# Editing an antibody Fv against a Desulfovibrionaceae amino acid-binding protein

A phenylalanine beside the N-terminal methionine was the most distinctive residue of this site on an amino acid-binding protein from Desulfovibrionaceae. In the starting model it sat between the antibody's heavy and light domains, deep enough to reach framework residues, while the binding loops met the neighbouring helices.

Target sequence: MFDRNVTKVVQDCILDSGIQAKVVAEKINKPYSTLMREINPFDASAKLGAETLLEIMKVTDDIRPLQFMAMEMGYDLDTGTA

Starting Fv: VH: QVQLVQSGAEVKKPGASVKVSCKASGYTFTDKEIHWVRQAPGQGLEYMGWISPNKGITNYAQKFQGRVTMTRDTSISTVYMEVRRLRSDDTAVYYCATGIDNNTVWGQGTLVTVSS VL: DIVMTQSPSSLSASVGDRVTITCRASQNVYNMLHWYQHEPGKAPKLLIYAASKLAGGVTSRFSGSGSGTDFTLTISTLQPEDFATYYCLQDRLTIDTFGGGTKVDIK

The predicted pose of the binder on its target:
């Protein structure tokens, strides 16, 4: 419906990870129902915090949210780093 | 009130280019991407691509790669969509659109007619 | 690109009928599937977002269901103003795609 946002990308990280969302919630020490509301791109009342976003990227080993934010700011991530 | 206002109808010859404008008001222009959709006579809706106005990041549907360019002017809250090397099958109504408050706001549409 | 297959491409129905339209995605789109109503000469109108959520100002005669690859739009009691073309749209990936449309005509 013509509305891109970083929350949608974070939801994809969890859904594509092969890790159950309940397990992700446990690993980041967040209630499952709270996590599911915060990663819902259509719920304007539940906000995903920056620390939660970072923890999700760590747990899922997926930096797509970081790449999204860089691209929105006009930068491209260098994947050649160690 | 969120509003997208497009430029007026255009008549073009094959091989020419057309540039349609879409002026946004009622929200922070740089917060939302603008999407472009067209409909040729007797055909369905066809997605073209989008522009994020903050840094001018664009993505185009494969069919339009190399022929379509989207740009913006943040000083007047306006995006532009240009189709080059026009063919008769580019005749369509072109819409800009954006998603706000779990709904879609559409421009009024711009008829582009390509005829020799 | 994700291909969206809508069926039927057209149907004829009477006022008061229940109408069901389906949309199938070539790959998983989760709940990132939206339904639009389109009358010629007007801009499209969002009916349903996120597979099942009713857009603001839309009558509850419209409902959506499904997830993943198979989705359904239902009009519970067809009214004269509902004769239009209906489109599904997926926006899971960077590039969105519409279904081919379903024209609902008066019988």
């Amino acid at each position: 419906m013509f509305d891109r946002n970083v929350t949608k990308v974070v939801q994809d990280c969890i859904l594509d990870s092969g890790i159950q969302a309940k397990v992700v919630a446990e690993k980041i020490n967040k209630p499952y129902s709270t996590l599911m509301r915060e990663i819902n791109p259509f719920d304007a009342s539940a906000k995903l915090g920056a620390e939660t976003l970072l923890e999700i990227m760590k747990v899922t080993d997926d930096i797509r949210p970081l790449q999204f934010m860089a691209m929105e700011m006009g930068y491209d991530l260098d994947t050649g780093t160690a | 009130q969120v509003q997208l206002v497009q430029s007026g109808a255009e008549v073009k010859k094959p091989g020419a280019s057309v540039k349609v404008s879409c002026k946004a008001s009622g929200y922070t222009f740089t917060d939302k991407e603008i999407h472009w959709v067209r409909q040729a006579p007797g055909q369905g809706l066809e997605y073209m691509g989008w522009i994020s106005p903050n840094k001018g990041i664009t993505n185009y549907a494969q069919k339009f790669q190399g022929r379509v360019t989207m740009t913006r002017d943040t000083s007047i809250s306006t995006v532009y969509m240009e189709v080059r090397r026009l063919r008769s099958d580019d005749t369509a109504v072109y819409y800009c659109a954006t998603g706000i408050d779990n709904n879609t706001v559409w421009g009024q549409g711009t008829l582009v007619t390509v005829s020799s | 690109d994700i291909v969206m297959t809508q069926s039927p491409s057209s149907l004829s129905a009477s006022v008061g009928d229940r109408v069901t339209i389906t949309c199938r995605a070539s790959q998983n789109v989760y709940n990132m599937l939206h339904w639009y109503q389109h009358e010629p000469g007007k801009a499209p109108k969002l009916l349903i977002y996120a597979a099942s959520k009713l857009a603001g100002g839309v009558t509850s005669r419209f409902s959506g269901s499904g997830s993943g690859t198979d989705f359904t739009l239902t009009i519970s009691t067809l009214q004269p103003e509902d004769f239009a073309t209906y489109y599904c749209l997926q926006d899971r990936l960077t590039i969105d795609t519409f279904g081919g449309g379903t024209k609902v005509d008066i019988k």

All structures and effects described here are computed predictions, and real binding may differ. Antibody residues carry the prefix H: (heavy) or L: (light), and target residues have none. Numbering is sequential along each chain.

## 1. H:E33→L

Predicted affinity fell with H:E33→L. In CDR-H1, the glutamate had lain near the like-charged D3, but it had also packed against R4 and hydrogen-bonded to its backbone. Leucine gave no reliable pose, so that bond may have mattered more than the repulsion.

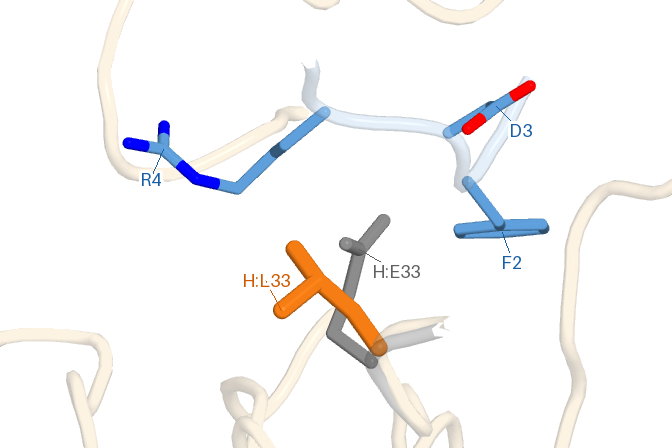
H:E33→L laid onto the earlier pose near F2, D3 and R4, with the old side chain gray, the new one orange and target residues blue. In every panel, a dashed line is a polar contact in that particular model; some don't hold up in repeat predictions, and the text doesn't count them.

## 2. H:I57→L and L:Y30→F

Together, H:I57→L and L:Y30→F were predicted to diminish binding. H:I57 in CDR-H2 had rested on M71, while L:Y30 in CDR-L1 had contacted L15 and hydrogen-bonded to D16. Phenylalanine lacks the hydroxyl for that bond, but the variant's pose was uncertain and neither edit could be singled out.

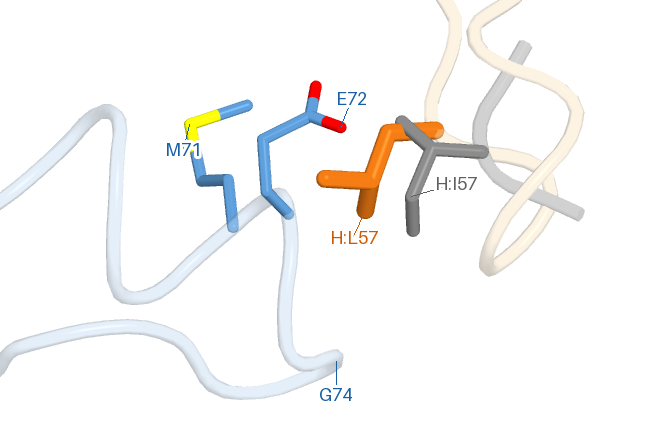
H:I57→L beside M71, E72 and G74.

## 3. H:I57→L and H:G99→L

Pairing H:I57→L with H:G99→L was predicted to destabilize the complex. Besides altering the side chain at M71, this added bulk where CDR-H3 had made a backbone hydrogen bond with F2. Crowding was plausible, though no dependable pose emerged to show it.

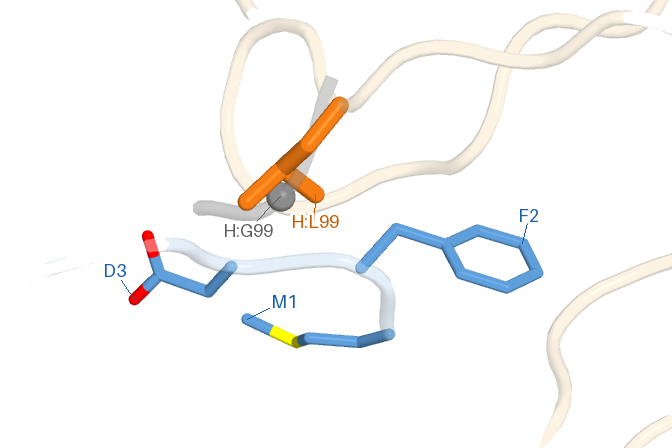
H:G99→L with M1, F2 and D3.

## 4. H:G99→D

With H:G99→D alone, predicted affinity fell, and the binder could not be placed confidently. Aspartate may have hindered the backbone's approach to F2, or brought unwelcome negative charge near D3.

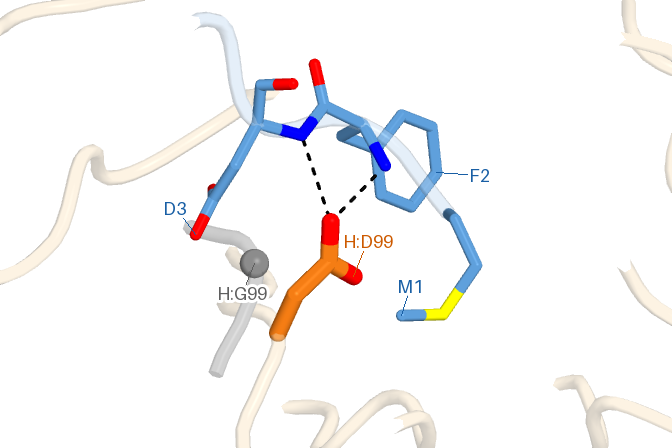
H:G99→D near M1, F2 and D3.

## 5. H:I57→T

H:I57→T left predicted affinity about the same. Threonine only grazed M71, where isoleucine had packed, suggesting that this hydrophobic contact contributed little. The starting Fv remained the working design.

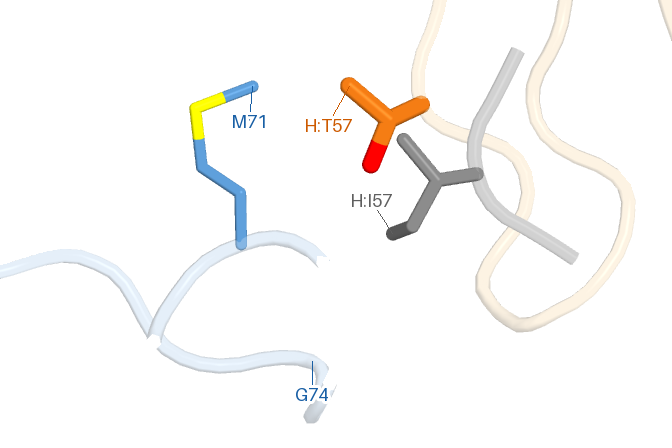
H:I57→T beside M71 and G74.

## 6. H:T104→I and L:M32→Y

Predicted affinity rose with H:T104→I and L:M32→Y, and both entered the working design. In CDR-H3, threonine had packed on F2, whereas isoleucine covered M1 too. In CDR-L1, tyrosine kept methionine's contact with K8, reached P41 and F42, and hydrogen-bonded to Q11.

The pose also shifted. H:H35, H:V37 and H:Y47 lost their contacts with F2. H:H35 instead packed on M1 and bonded to its backbone, and H:E33 gained a backbone hydrogen bond to D3. Broader hydrophobic coverage probably helped, but the two edits' contributions could not be separated.

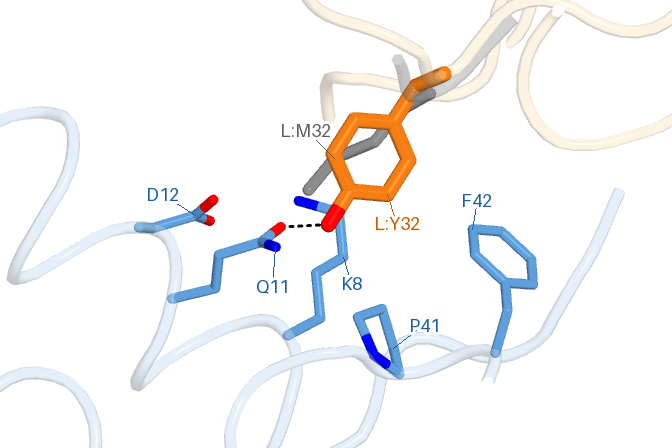
L:M32→Y among K8, Q11, D12, P41 and F42.

## 7. H:G99→I

H:G99→I was predicted to diminish binding. Glycine now only brushed M1 and F2, yet replacing it left the pose unresolved. Since both hydrophobic and acidic replacements had fared poorly, this position probably needed glycine's small size or backbone freedom.

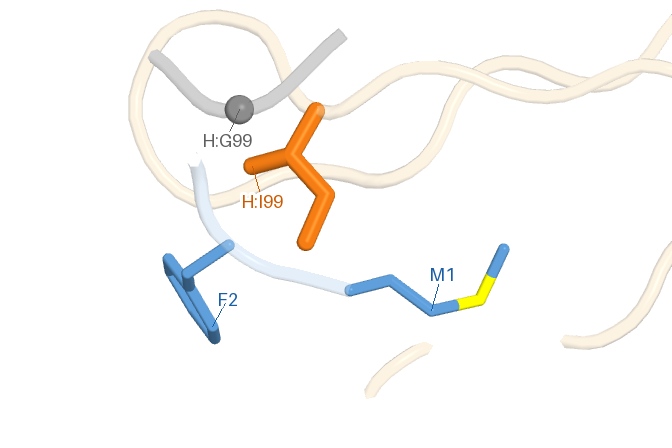
H:G99→I next to M1 and F2.

## 8. H:I57→R

H:I57→R was predicted to boost binding and was carried forward. In the shifted pose, isoleucine had scarcely reached M71 and E72. Arginine packed on M71 and formed a salt bridge with E72, while H:S52 regained its hydrogen bond to E72. Its length and positive tip apparently offered what neither isoleucine nor threonine could.

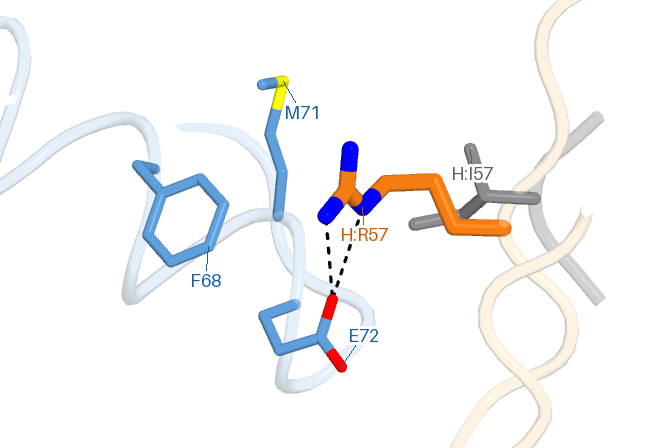
H:I57→R with F68, M71 and E72.

## 9. H:H35→Y and L:A50→I

Predicted affinity fell sharply with H:H35→Y and L:A50→I. The CDR-H1 histidine had held M1 by packing and a hydrogen bond, and the CDR-L2 alanine had lain against F42. Either larger side chain might have crowded its partner, but there was no trustworthy pose to settle it.

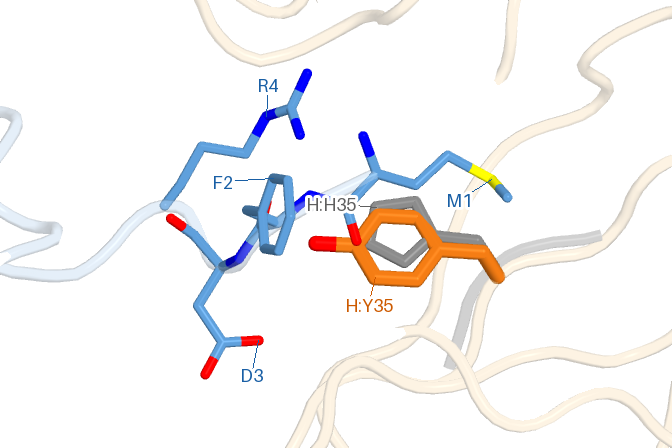
H:H35→Y laid onto the earlier pose, with M1, F2, D3 and R4.

## 10. H:S52→T and L:L93→P

The combination of H:S52→T and L:L93→P was predicted to destabilize the complex greatly. Threonine lost serine's hydrogen bond to E72. In CDR-L3, proline traded a backbone hydrogen bond to R4 for packing on F68, M71 and E72. As the binder moved, H:E33 gained a salt bridge with R4, but H:K55 left M73 and G74, and H:R57 left M71. The new contacts seemingly could not repay these losses.

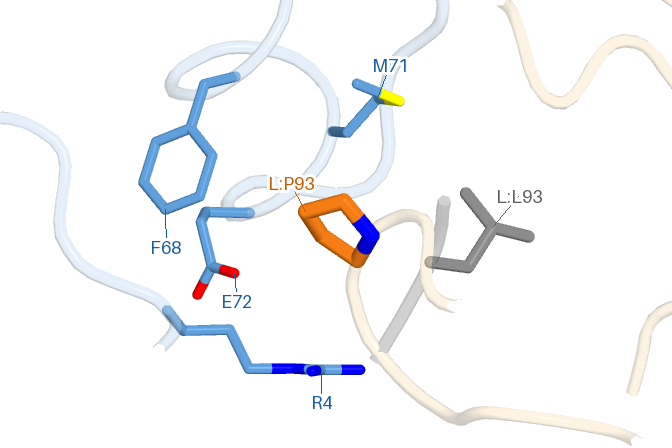
L:L93→P near R4, F68, M71 and E72, with the old binder laid onto the new pose.

## 11. L:H34→W

L:H34→W was predicted to diminish binding severely. This CDR-L1 histidine had packed against F2. Tryptophan yielded no convincing pose, perhaps because its double ring took up room that the target's N-terminus needed.

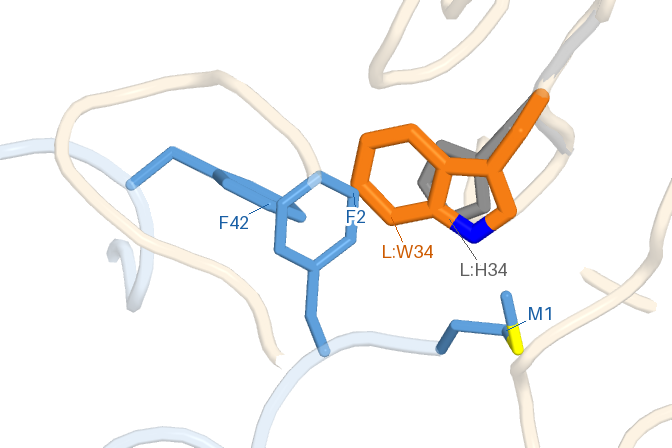
L:H34→W laid onto the earlier pose, with M1, F2 and F42.

## 12. L:Y30→T and L:D96→L

With L:Y30→T and L:D96→L, predicted affinity fell steeply. Tyrosine had packed on L15 and bonded to its backbone. The CDR-L3 aspartate had hydrogen-bonded to the M1 backbone and formed a salt bridge with R4, neither of which a leucine side chain can do. That loss was a likely cost, though the pose was uncertain and the shorter threonine may also have hurt.

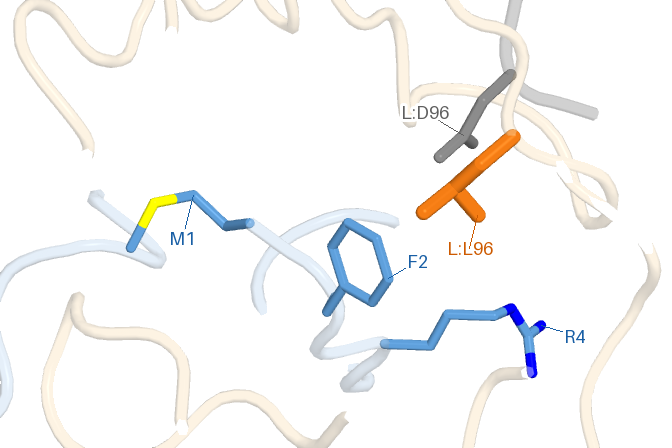
L:D96→L beside M1, F2 and R4.

## 13. H:H35→Y and H:N103→K

H:H35→Y with H:N103→K was predicted to destabilize the complex markedly. Tyrosine gave up histidine's hold on M1 and packed on F2, while lysine in CDR-H3 lost asparagine's faint contact with F2. The pose shifted, returning F2 to H:V37, H:Y47 and H:A97 and parting H:E33 from D3. Both variants containing H:Y35 had fared very poorly, which cast suspicion on it, although it was never tried alone.

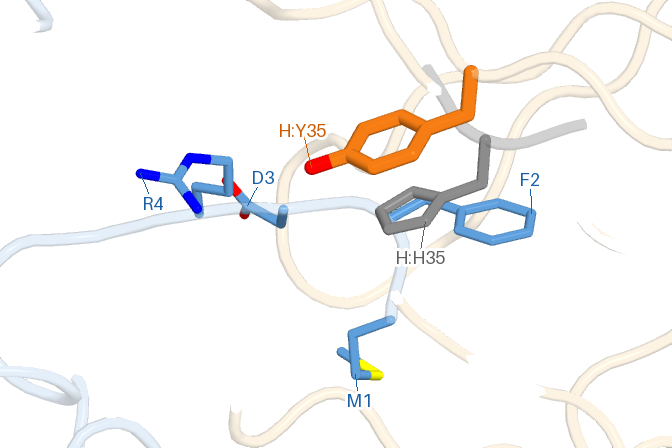
H:H35→Y with M1, F2, D3 and R4.

## 14. H:N54→A

Predicted affinity fell with H:N54→A. The CDR-H2 asparagine had only skimmed E72 and M73, and alanine made no lasting contact. Such marginal contacts did not explain the result.

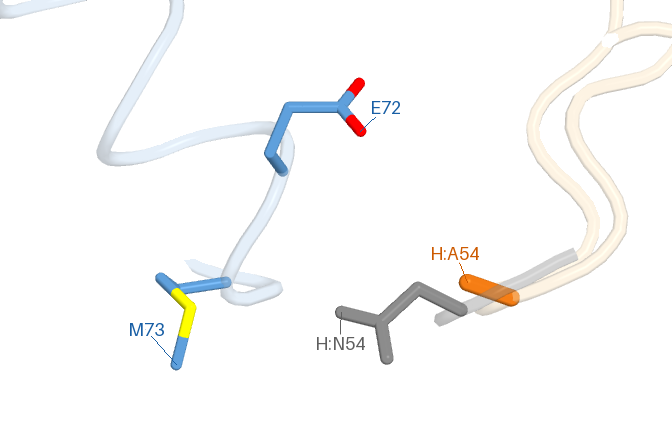
H:N54→A near E72 and M73.

## 15. L:Y32→W and L:T94→H

Predicted affinity held roughly steady with L:Y32→W and L:T94→H, and neither was kept. Tryptophan lay against K8, P41 and F42 and swapped tyrosine's hydrogen bond to Q11 for one to D12. Histidine in CDR-L3 lost threonine's backbone bond to R4. Elsewhere, H:E33 gained a salt bridge with R4 and L:Y30 bonded to D16, but L:R92 approached the like-charged R64. Gains and losses may have cancelled.

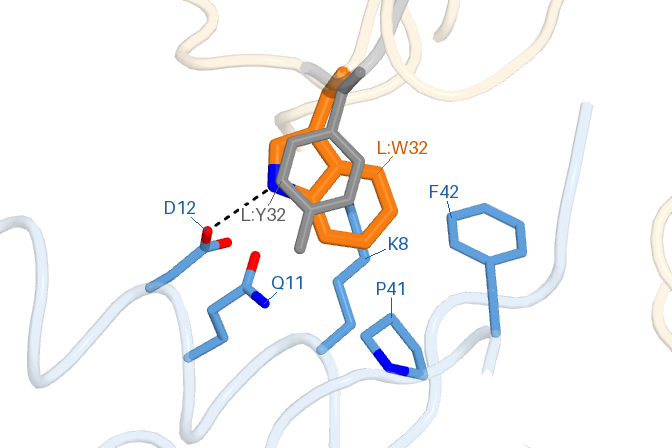
L:Y32→W among K8, Q11, D12, P41 and F42.

## 16. L:Y30→R

L:Y30→R was predicted to stabilize the complex and joined the working design. Arginine lost tyrosine's hydrogen bond to the L15 backbone but still packed on L15, and it formed salt bridges with D12 and D16. L:H34 also picked up F42. The two aspartates lay one helical turn apart, which probably suited a long, positive side chain.

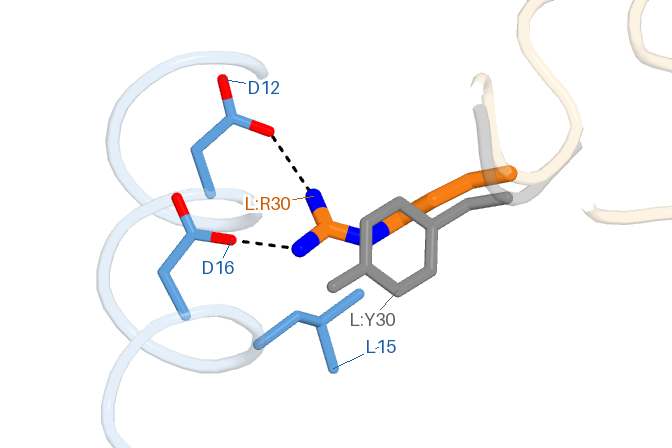
L:Y30→R beside D12, L15 and D16.

## The final design

The best design carried H:I57→R, H:T104→I, L:Y30→R and L:M32→Y. Its predicted affinity had risen far above that of the starting Fv, and its interface was modelled with confidence.

Final Fv: VH: QVQLVQSGAEVKKPGASVKVSCKASGYTFTDKEIHWVRQAPGQGLEYMGWISPNKGRTNYAQKFQGRVTMTRDTSISTVYMEVRRLRSDDTAVYYCATGIDNNIVWGQGTLVTVSS VL: DIVMTQSPSSLSASVGDRVTITCRASQNVRNYLHWYQHEPGKAPKLLIYAASKLAGGVTSRFSGSGSGTDFTLTISTLQPEDFATYYCLQDRLTIDTFGGGTKVDIK

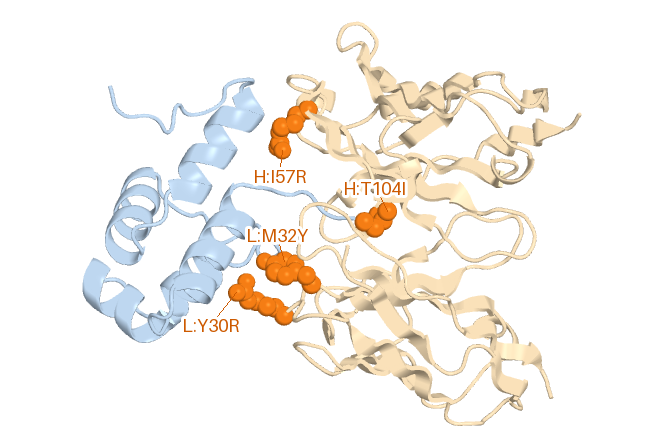
The whole final complex, with the target pale blue, the binder pale orange and side chains that differ from the start as orange spheres.

## What this target wants from a binder

The predictions favored a snug, largely hydrophobic pocket for the N-terminus. M1 ended up against H:V37, H:Y47, H:A97, H:W106, L:Y36 and L:L89, and F2 against L:H34 and L:Y49, with H:I104 spanning both. H:H35, L:D91 and L:D96 supplied polar partners for the M1 backbone, while H:E33, L:D96 and the CDR-L3 backbone held R4.

Around this core, they favored arginines facing acidic helix surfaces: H:R57 at E72, and L:R30 at D12 and D16. An aromatic side chain able to hydrogen-bond, such as L:Y32, appeared to suit the surface around K8, Q11 and F42.

They disfavored replacing H:G99, enlarging L:H34 to tryptophan, and removing the polar groups of H:E33 or H:N54. On the weaker evidence of paired edits, they also argued against tyrosine in place of H:H35 and against disturbing the hydrogen bonds of H:S52, L:L93 and L:D96.